The target is the biotin carboxyl carrier protein of a bacterial acetyl-CoA carboxylase, or possibly one domain of it: MHEIRSPIVGTFYRAPAPDADTYVQVGDRLSEGSVLCIVEAMKLMNEIESDVSGKVVKILVENATPVEYNQPLFLIEKE

The starting design is a helical minibinder of 81 residues: SSELEEKLLKEILELAEKVEKVNKDYAFYIIMIITRVLKGKYDKGRKTLKRFERYIKKNYDEEVADETEEIIKLFKKILGL

Backbone model:
Amino acid sequence: MHEIRSPIVGTFYRAPAPDADTYVQVGDRLSEGSVLCIVEAMKLMNEIESDVSGKVVKILVENATPVEYNQPLFLIEKE
Amino acid sequence: SSELEEKLLKEILELAEKVEKVNKDYAFYIIMIITRVLKGKYDKGRKTLKRFERYIKKNYDEEVADETEEIIKLFKKILGL
Repeated sequence: MHEIRSPIVGTFYRAPAPDADTYVQVGDRLSEGSVLCIVEAMKLMNEIESDVSGKVVKILVENATPVEYNQPLFLIEKE
Repeated sequence: SSELEEKLLKEILELAEKVEKVNKDYAFYIIMIITRVLKGKYDKGRKTLKRFERYIKKNYDEEVADETEEIIKLFKKILGL
């Protein structure tokens, strides 16, 4: 299982806007470079991209919660 | 110019501080637009501003209306609208 980890300390968000659909759901297939979430720090919204192609197996963090440097965010089954 | 843009963004950040204390959804939009301006993604910034304006129509918040209207005006100056 491949882990996507946070590159920074911040707040985890699953969607590009409060009223938008989430970037991904469990079971979604994604490509390398797909945006998975935002980690917001110091008034900057950092889009986190997948570095692999595969299937989302698990989302490890709830929307709008703090995350630490190198904290696992997603489990991806590589394809 | 980059000097004018920096001045306007500073004013936006000051107003946004009040908005963030009251309405986190409004603040999310404002911070997203700031990010896109700072990264030079002006087309995405314009699209996000348009989406924010539609969101405000559906989710009007009188408590931060004056601050939000000023923020939108400043963003429009930056984005050439």

The site on the target comprises the strand residues Tyr13, Ile38, Glu40 and Leu44 through Glu47, a loop running from Ala15 through Ala20, and Lys43 in another loop. The binder's helix 2 lies across this surface, with helix 1 beside target Lys43 and helix 3 beside target Asp19. All structures and binding outcomes here are computed, and none is measured. Each design adds mutations to the incumbent, the best binder up to that point, and is compared with it.

## Design 1: position 13

If Leu13 is mutated to Asp, the binder is predicted to bind the target far worse. Leu13, on helix 1, rests against target Lys43. Aspartate gives up that nonpolar contact, and although it could in principle pair with the lysine, no reliable complex emerges to show what it does. Leu13 stays.

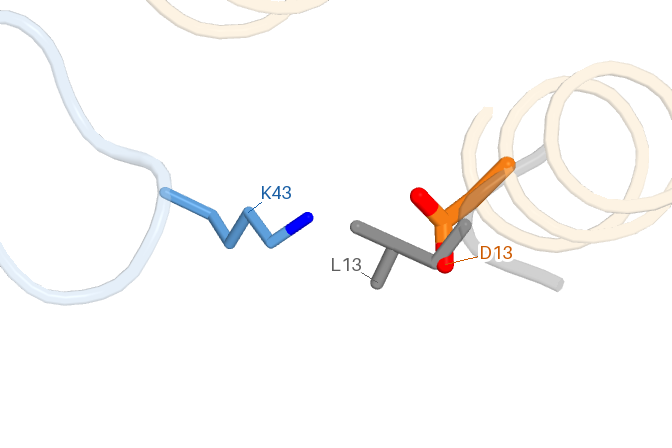
Leu13 to Asp beside target Lys43, with the old side chain in gray, the new one in orange and the target in blue. Here and below, any dashes link polar atoms that lie close in one sampled model; the text follows the consensus of the predictions, so the two can differ.

## Design 2: positions 51 and 55

The variant with Arg51 to Leu and Tyr55 to His, set against the incumbent, is a far weaker predicted binder. Both original helix 3 residues hold target Asp19: Arg51 through a salt bridge and a hydrogen bond to its backbone, Tyr55 through packing. Leucine can make neither polar interaction, which is a plausible cause, but the variant's placement is uncertain and the mutations are not separated. Neither is kept.

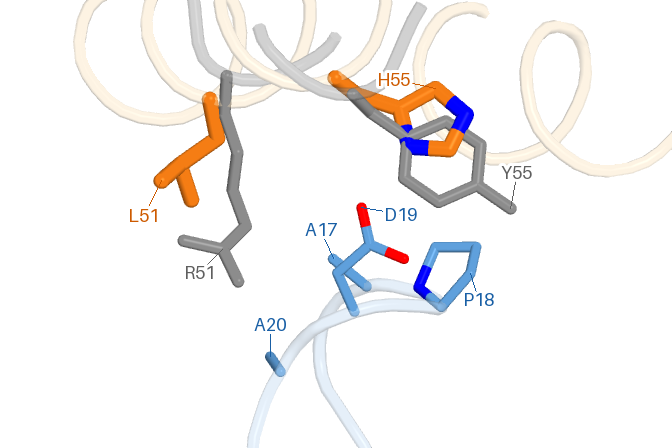
Arg51 to Leu and Tyr55 to His near target Ala17, Pro18, Asp19 and Ala20.

## Design 3: positions 31 and 36

The computed effect of Ile31 to Asp with Arg36 to Leu on binding is detrimental. On helix 2, Ile31 lies against target Lys43, Leu44 and Met45. Asp31 loses the target leucine and brings a negative charge close to target Glu40. Leu36 gives up the salt bridge to target Glu47, which pairs with binder Lys44 instead. Either the charge repulsion or the lost arginine could be responsible, and both mutations are dropped.

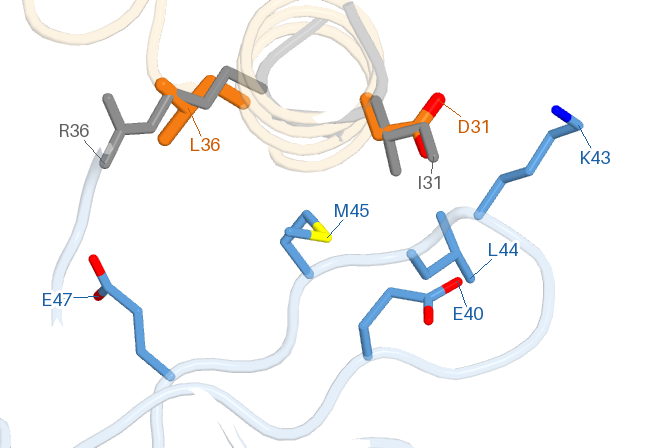
Ile31 to Asp and Arg36 to Leu with target Glu40, Lys43, Leu44, Met45 and Glu47.

## Design 4: position 25

If Asp25 is mutated to Leu, the binder is expected to bind much less well. Asp25, on helix 2, sits against target Pro18. Leucine might seem a natural partner for a proline ring, yet the variant cannot be placed on the target with confidence. The contacts do not explain the loss, and Asp25 is retained.

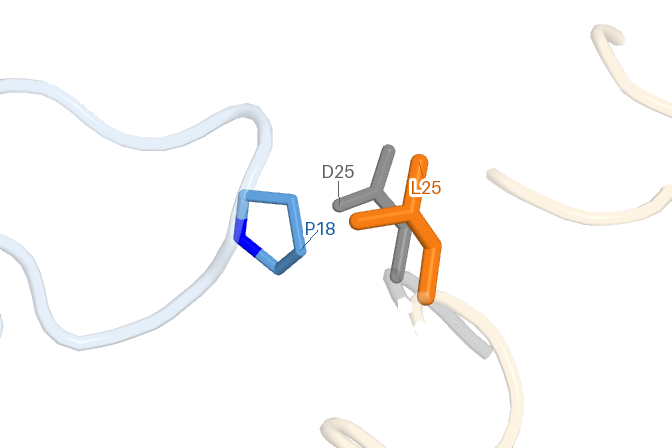
Asp25 to Leu next to target Pro18.

## Design 5: position 35

The Thr35 to Arg variant is modelled as a far weaker binder than the incumbent. Thr35, on helix 2, touches target Leu44 and Met45 and hydrogen bonds to the latter's backbone. No dependable pose is found with arginine, which is probably too long for a position so close to the target strand. The threonine remains.

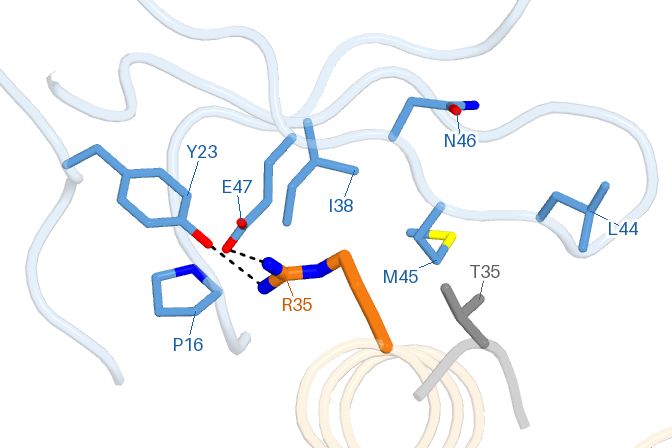
Thr35 to Arg among target residues including Ile38, Leu44, Met45 and Glu47.

## Design 6: positions 38 and 39

The predicted effect of Leu38 to Ile with Lys39 to Ala on binding is strongly detrimental. These helix 2 residues only graze the target, the first at Leu44 and the second at Met45 and Asn46. Such light contacts do not account for the variant's lack of a well-defined complex, so an effect on the binder's own structure is possible. The pair is discarded.

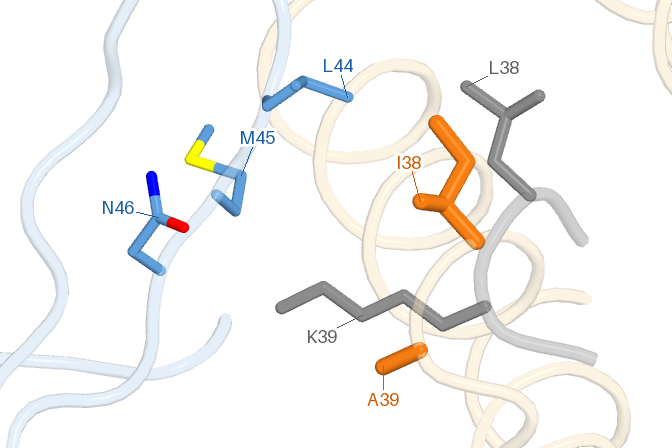
Leu38 to Ile and Lys39 to Ala near target Leu44, Met45 and Asn46.

## Design 7: position 29

If Tyr29 is mutated to Arg, modelled binding becomes far worse. Tyr29 extends from helix 2 to cover target Ala17 and Pro18 and hydrogen bond to target Asp19. Arginine could complement that acid, but it yields no convincing complex, perhaps because a flexible chain cannot replace the ring against the loop. The incumbent stands.

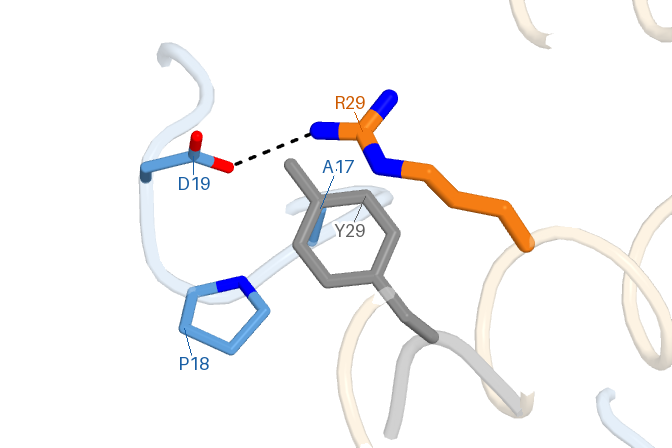
Tyr29 to Arg beside target Ala17, Pro18 and Asp19.

## Design 8: position 31

The Ile31 to Gln variant, compared with the incumbent, is a stronger predicted binder. Glutamine keeps the packing against target Lys43 and Met45, loses that against target Leu44, and adds no steady contact, so the contacts alone do not explain the gain. A longer side chain with a polar tip may better suit the charged surroundings of target Glu40 and Lys43. This design becomes the incumbent.

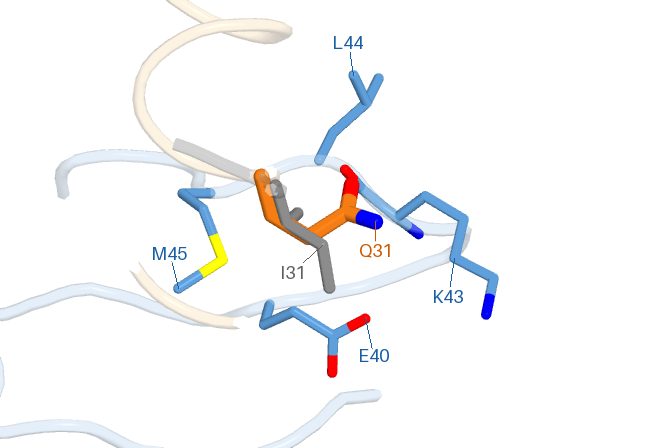
Ile31 to Gln with target Glu40, Lys43, Leu44 and Met45.

## Design 9: position 31

The effect of Gln31 to Lys on binding is computed to be favorable. Lysine still lies along target Lys43 and Met45, and now also reaches target Glu40, packing against it and forming a salt bridge. The extra reach may be what helps, although the share due to charge is unclear. The gain comes despite binder Glu20 now sitting near the like-charged target Glu40. Lys31 is carried forward.

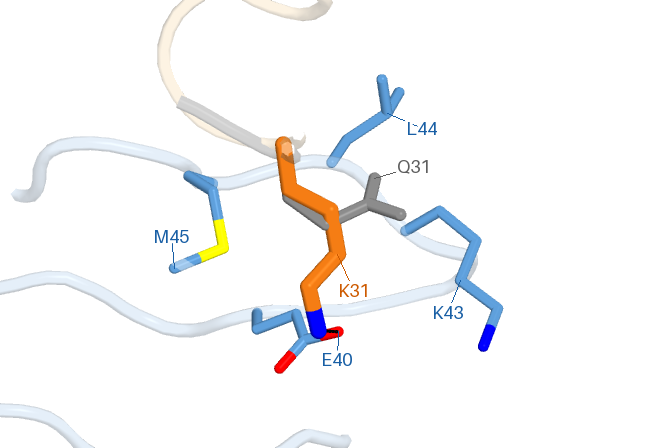
Gln31 to Lys with target Glu40, Lys43, Leu44 and Met45.

## Design 10: positions 24 and 31

If Lys24 to Pro and Lys31 to Tyr are made together, the binder is predicted to bind about equally well. Position 24, on helix 2, has no lasting target contact before or after. Tyr31 keeps the packing on target Lys43 and Met45 but loses the bridge to target Glu40, while binder Glu20 no longer crowds that acid. These changes may offset each other. The incumbent is unchanged.

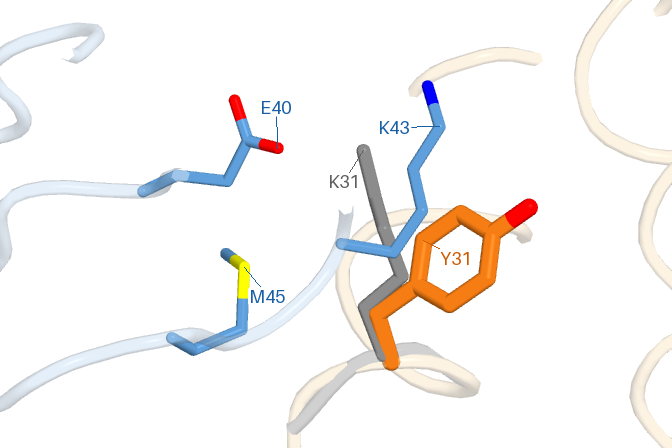
Lys31 to Tyr near target Glu40, Lys43 and Met45.

## Design 11: position 28

The Phe28 to His variant is expected to be a weaker binder than the incumbent. From helix 2, Phe28 spans target Tyr13, Pro16, Ala17, Pro18, Ile38 and Met45. Histidine loses target Ile38 and exchanges packing on target Pro16 for a hydrogen bond to its backbone, while binder Tyr55 gains contact with target Pro18. This largely nonpolar patch seems to prefer the larger, more hydrophobic ring, and Phe28 stays.

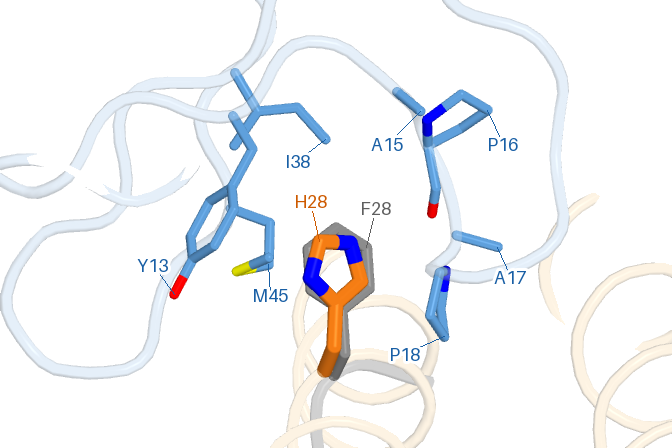
Phe28 to His among target residues including Tyr13, Pro16, Pro18, Ile38 and Met45.

## Design 12: position 32

The modelled effect of Met32 to Lys on binding is severely detrimental. Met32, on helix 2, fits against target Ile38 and Met45. Lysine keeps the second contact and hydrogen bonds to the backbone of target Pro16, but loses the isoleucine. That bond probably cannot repay the cost of placing a charge in hydrophobic surroundings. The mutation is not kept.

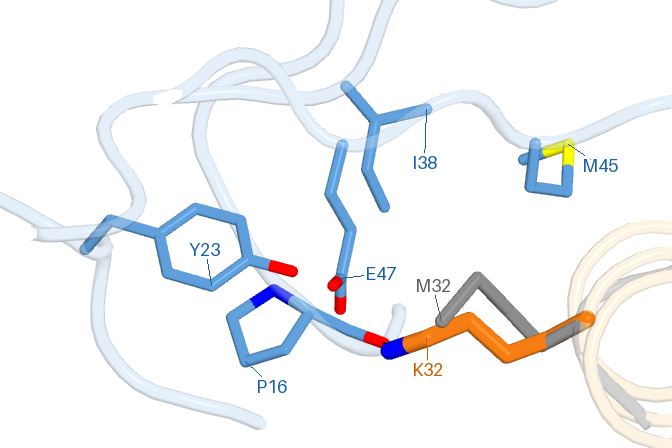
Met32 to Lys with target Pro16, Tyr23, Ile38, Met45 and Glu47.

## Design 13: positions 28 and 29

If Phe28 to Leu is combined with Tyr29 to Thr, predicted binding is far worse. Both rings that cover target Ala17 and Pro18 give way to smaller side chains, and the binder has no trustworthy placement. Lost coverage of the loop is a likely reason, though the cost cannot be assigned to either mutation. Both aromatic residues remain.

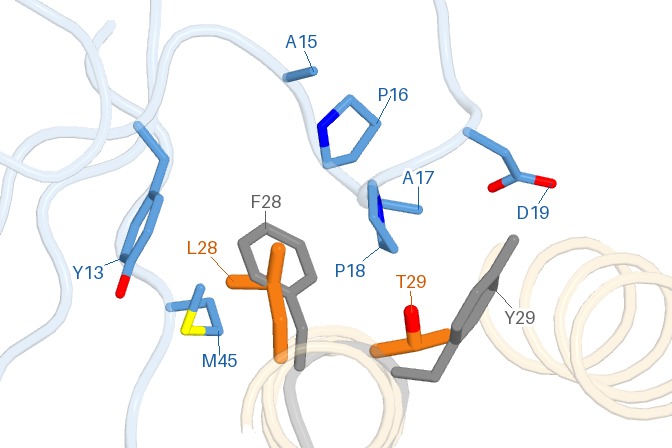
Phe28 to Leu and Tyr29 to Thr near target Tyr13, Met45 and Ala15 through Asp19.

## Design 14: position 31

The Lys31 to Tyr variant, set against the incumbent, is predicted to be a roughly equivalent binder. As in design 10, packing on target Lys43 and Met45 persists, while target Glu40 loses both its salt bridge and its unfavorable neighbor, binder Glu20. Thus a positive charge at position 31 appears dispensable, and the earlier Pro24 probably matters little. Lys31 is retained.

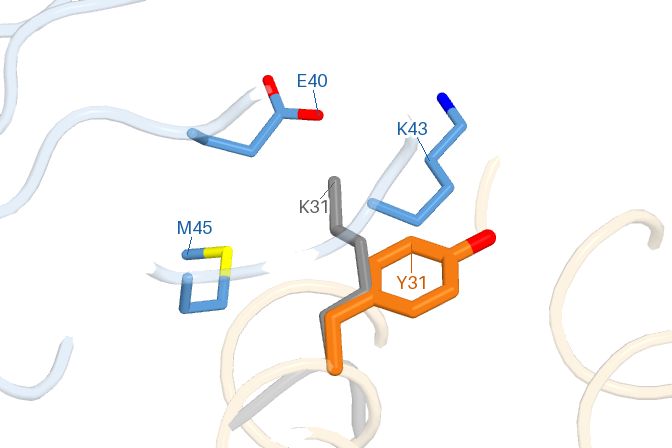
Lys31 to Tyr beside target Glu40, Lys43 and Met45.

## Design 15: positions 13 and 17

The predicted effect of Leu13 to Asp with Glu17 to Asp on binding is favorable. In the incumbent, neither helix 1 residue holds a steady target contact, whereas both aspartates form salt bridges with target Lys43. The contrast with design 1 suggests that context matters: Leu13 now has no target packing to lose, and Asp13 is accompanied by Asp17 and Lys31. Neither mutation can be credited alone, and both enter the incumbent.

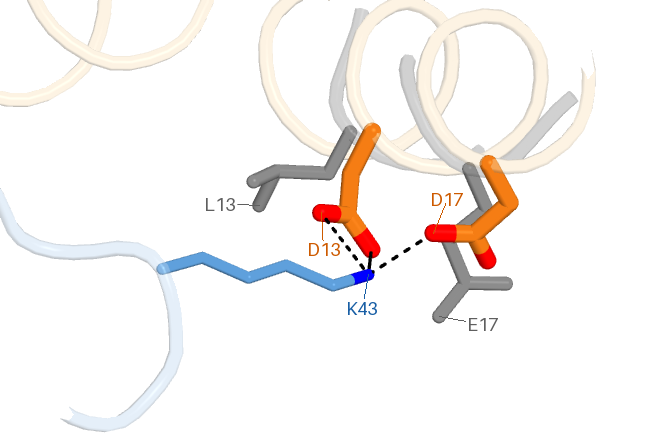
Leu13 to Asp and Glu17 to Asp with target Lys43.

## Design 16: positions 36 and 55

If Arg36 to Lys and Tyr55 to Arg are introduced, the binder is expected to bind far worse. Lys36 preserves the salt bridge to target Glu47. Arg55, however, only brushes target Asp19, and binder Arg51 loses both its salt bridge and its hydrogen bond to that residue. Disruption there seems the likelier cause, although Lys36 may contribute. Neither mutation is adopted.

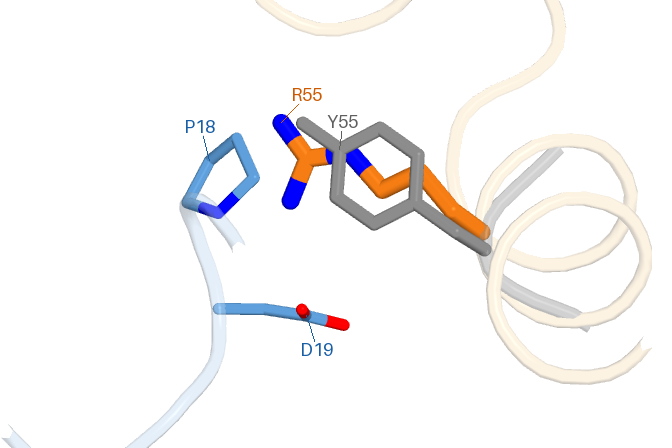
Tyr55 to Arg next to target Pro18 and Asp19.

## Design 17: position 35

The Thr35 to Leu variant is a weaker computed binder than the incumbent. Leucine touches target Met45 and Glu47, but its side chain cannot make threonine's hydrogen bond to the target backbone. Elsewhere, binder Met32 gains target Pro16, while binder Asp13 loses its bridge to target Lys43 and binder Phe28 loses target Ile38. As with arginine, extra bulk may disturb the fit. Thr35 stays.

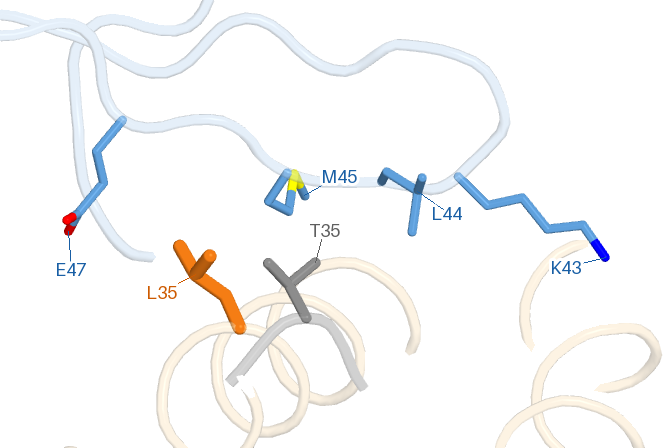
Thr35 to Leu with target Lys43, Leu44, Met45 and Glu47.

## Design 18: position 14

The effect of Glu14 to Lys on binding is predicted to be about neutral. Neither side chain at this helix 1 position engages the target steadily, which probably explains why reversing the charge matters so little. Glu14 is kept.

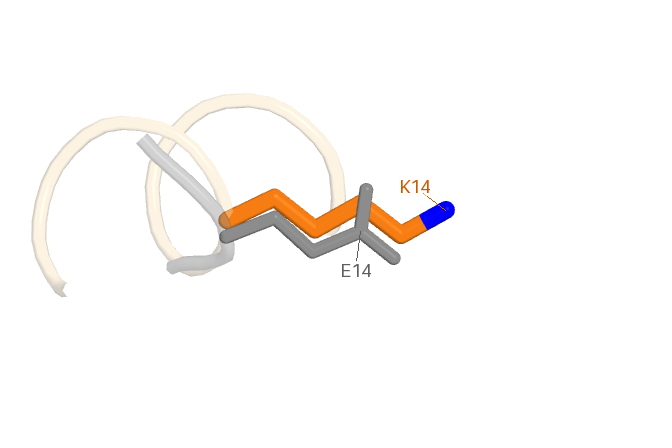
Glu14 to Lys, with no target residue close enough to be drawn.

## The final design and the target's preferences

The best design overall is design 15, which carries Leu13 to Asp, Glu17 to Asp and Ile31 to Lys. Its interface is modelled with confidence, and it is predicted to bind far better than the starting design.

Its sequence is: SSELEEKLLKEIDELADKVEKVNKDYAFYIKMIITRVLKGKYDKGRKTLKRFERYIKKNYDEEVADETEEIIKLFKKILGL

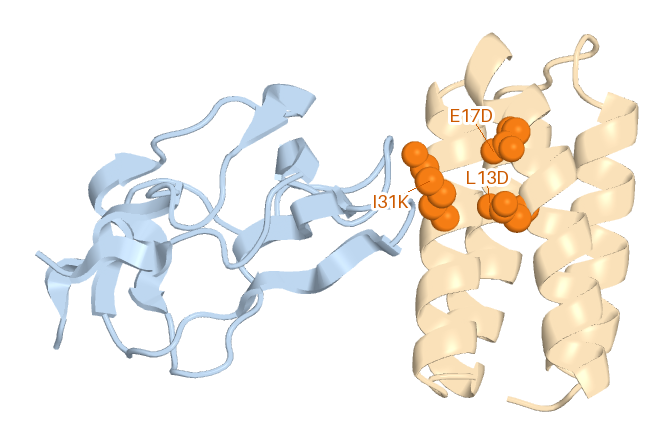
The final complex, with the target in pale blue, the binder in pale orange and the side chains that differ from the start as orange spheres.

The predictions favor a hydrophobic center on helix 2, with Phe28 spanning the target's loop and strands and Met32 against target Ile38 and Met45. Beside it they favor the small, hydrogen-bonding Thr35 at the backbone of target Met45. Along the target loop, they favor Asp25 and the aromatic Tyr29 against target Pro18, with Tyr29, Arg51 and Tyr55 gathered around target Asp19.

At the edges, the predictions favor a long, polar-tipped side chain at position 31, where lysine and tyrosine do about equally well. In the Lys31 background, they favor aspartates at positions 13 and 17 facing target Lys43. Arg36 complements target Glu47, although it, like Arg51 and Tyr55, is tested only in paired mutations.

The changes they disfavor are polar or charged replacements at positions 28 and 32, bulk at position 35, disturbance of the binder residues around target Pro18 and Asp19, and possibly an acid at position 31 near target Glu40. Even light contacts call for care, since changing Leu38 and Lys39 together carries a large predicted cost.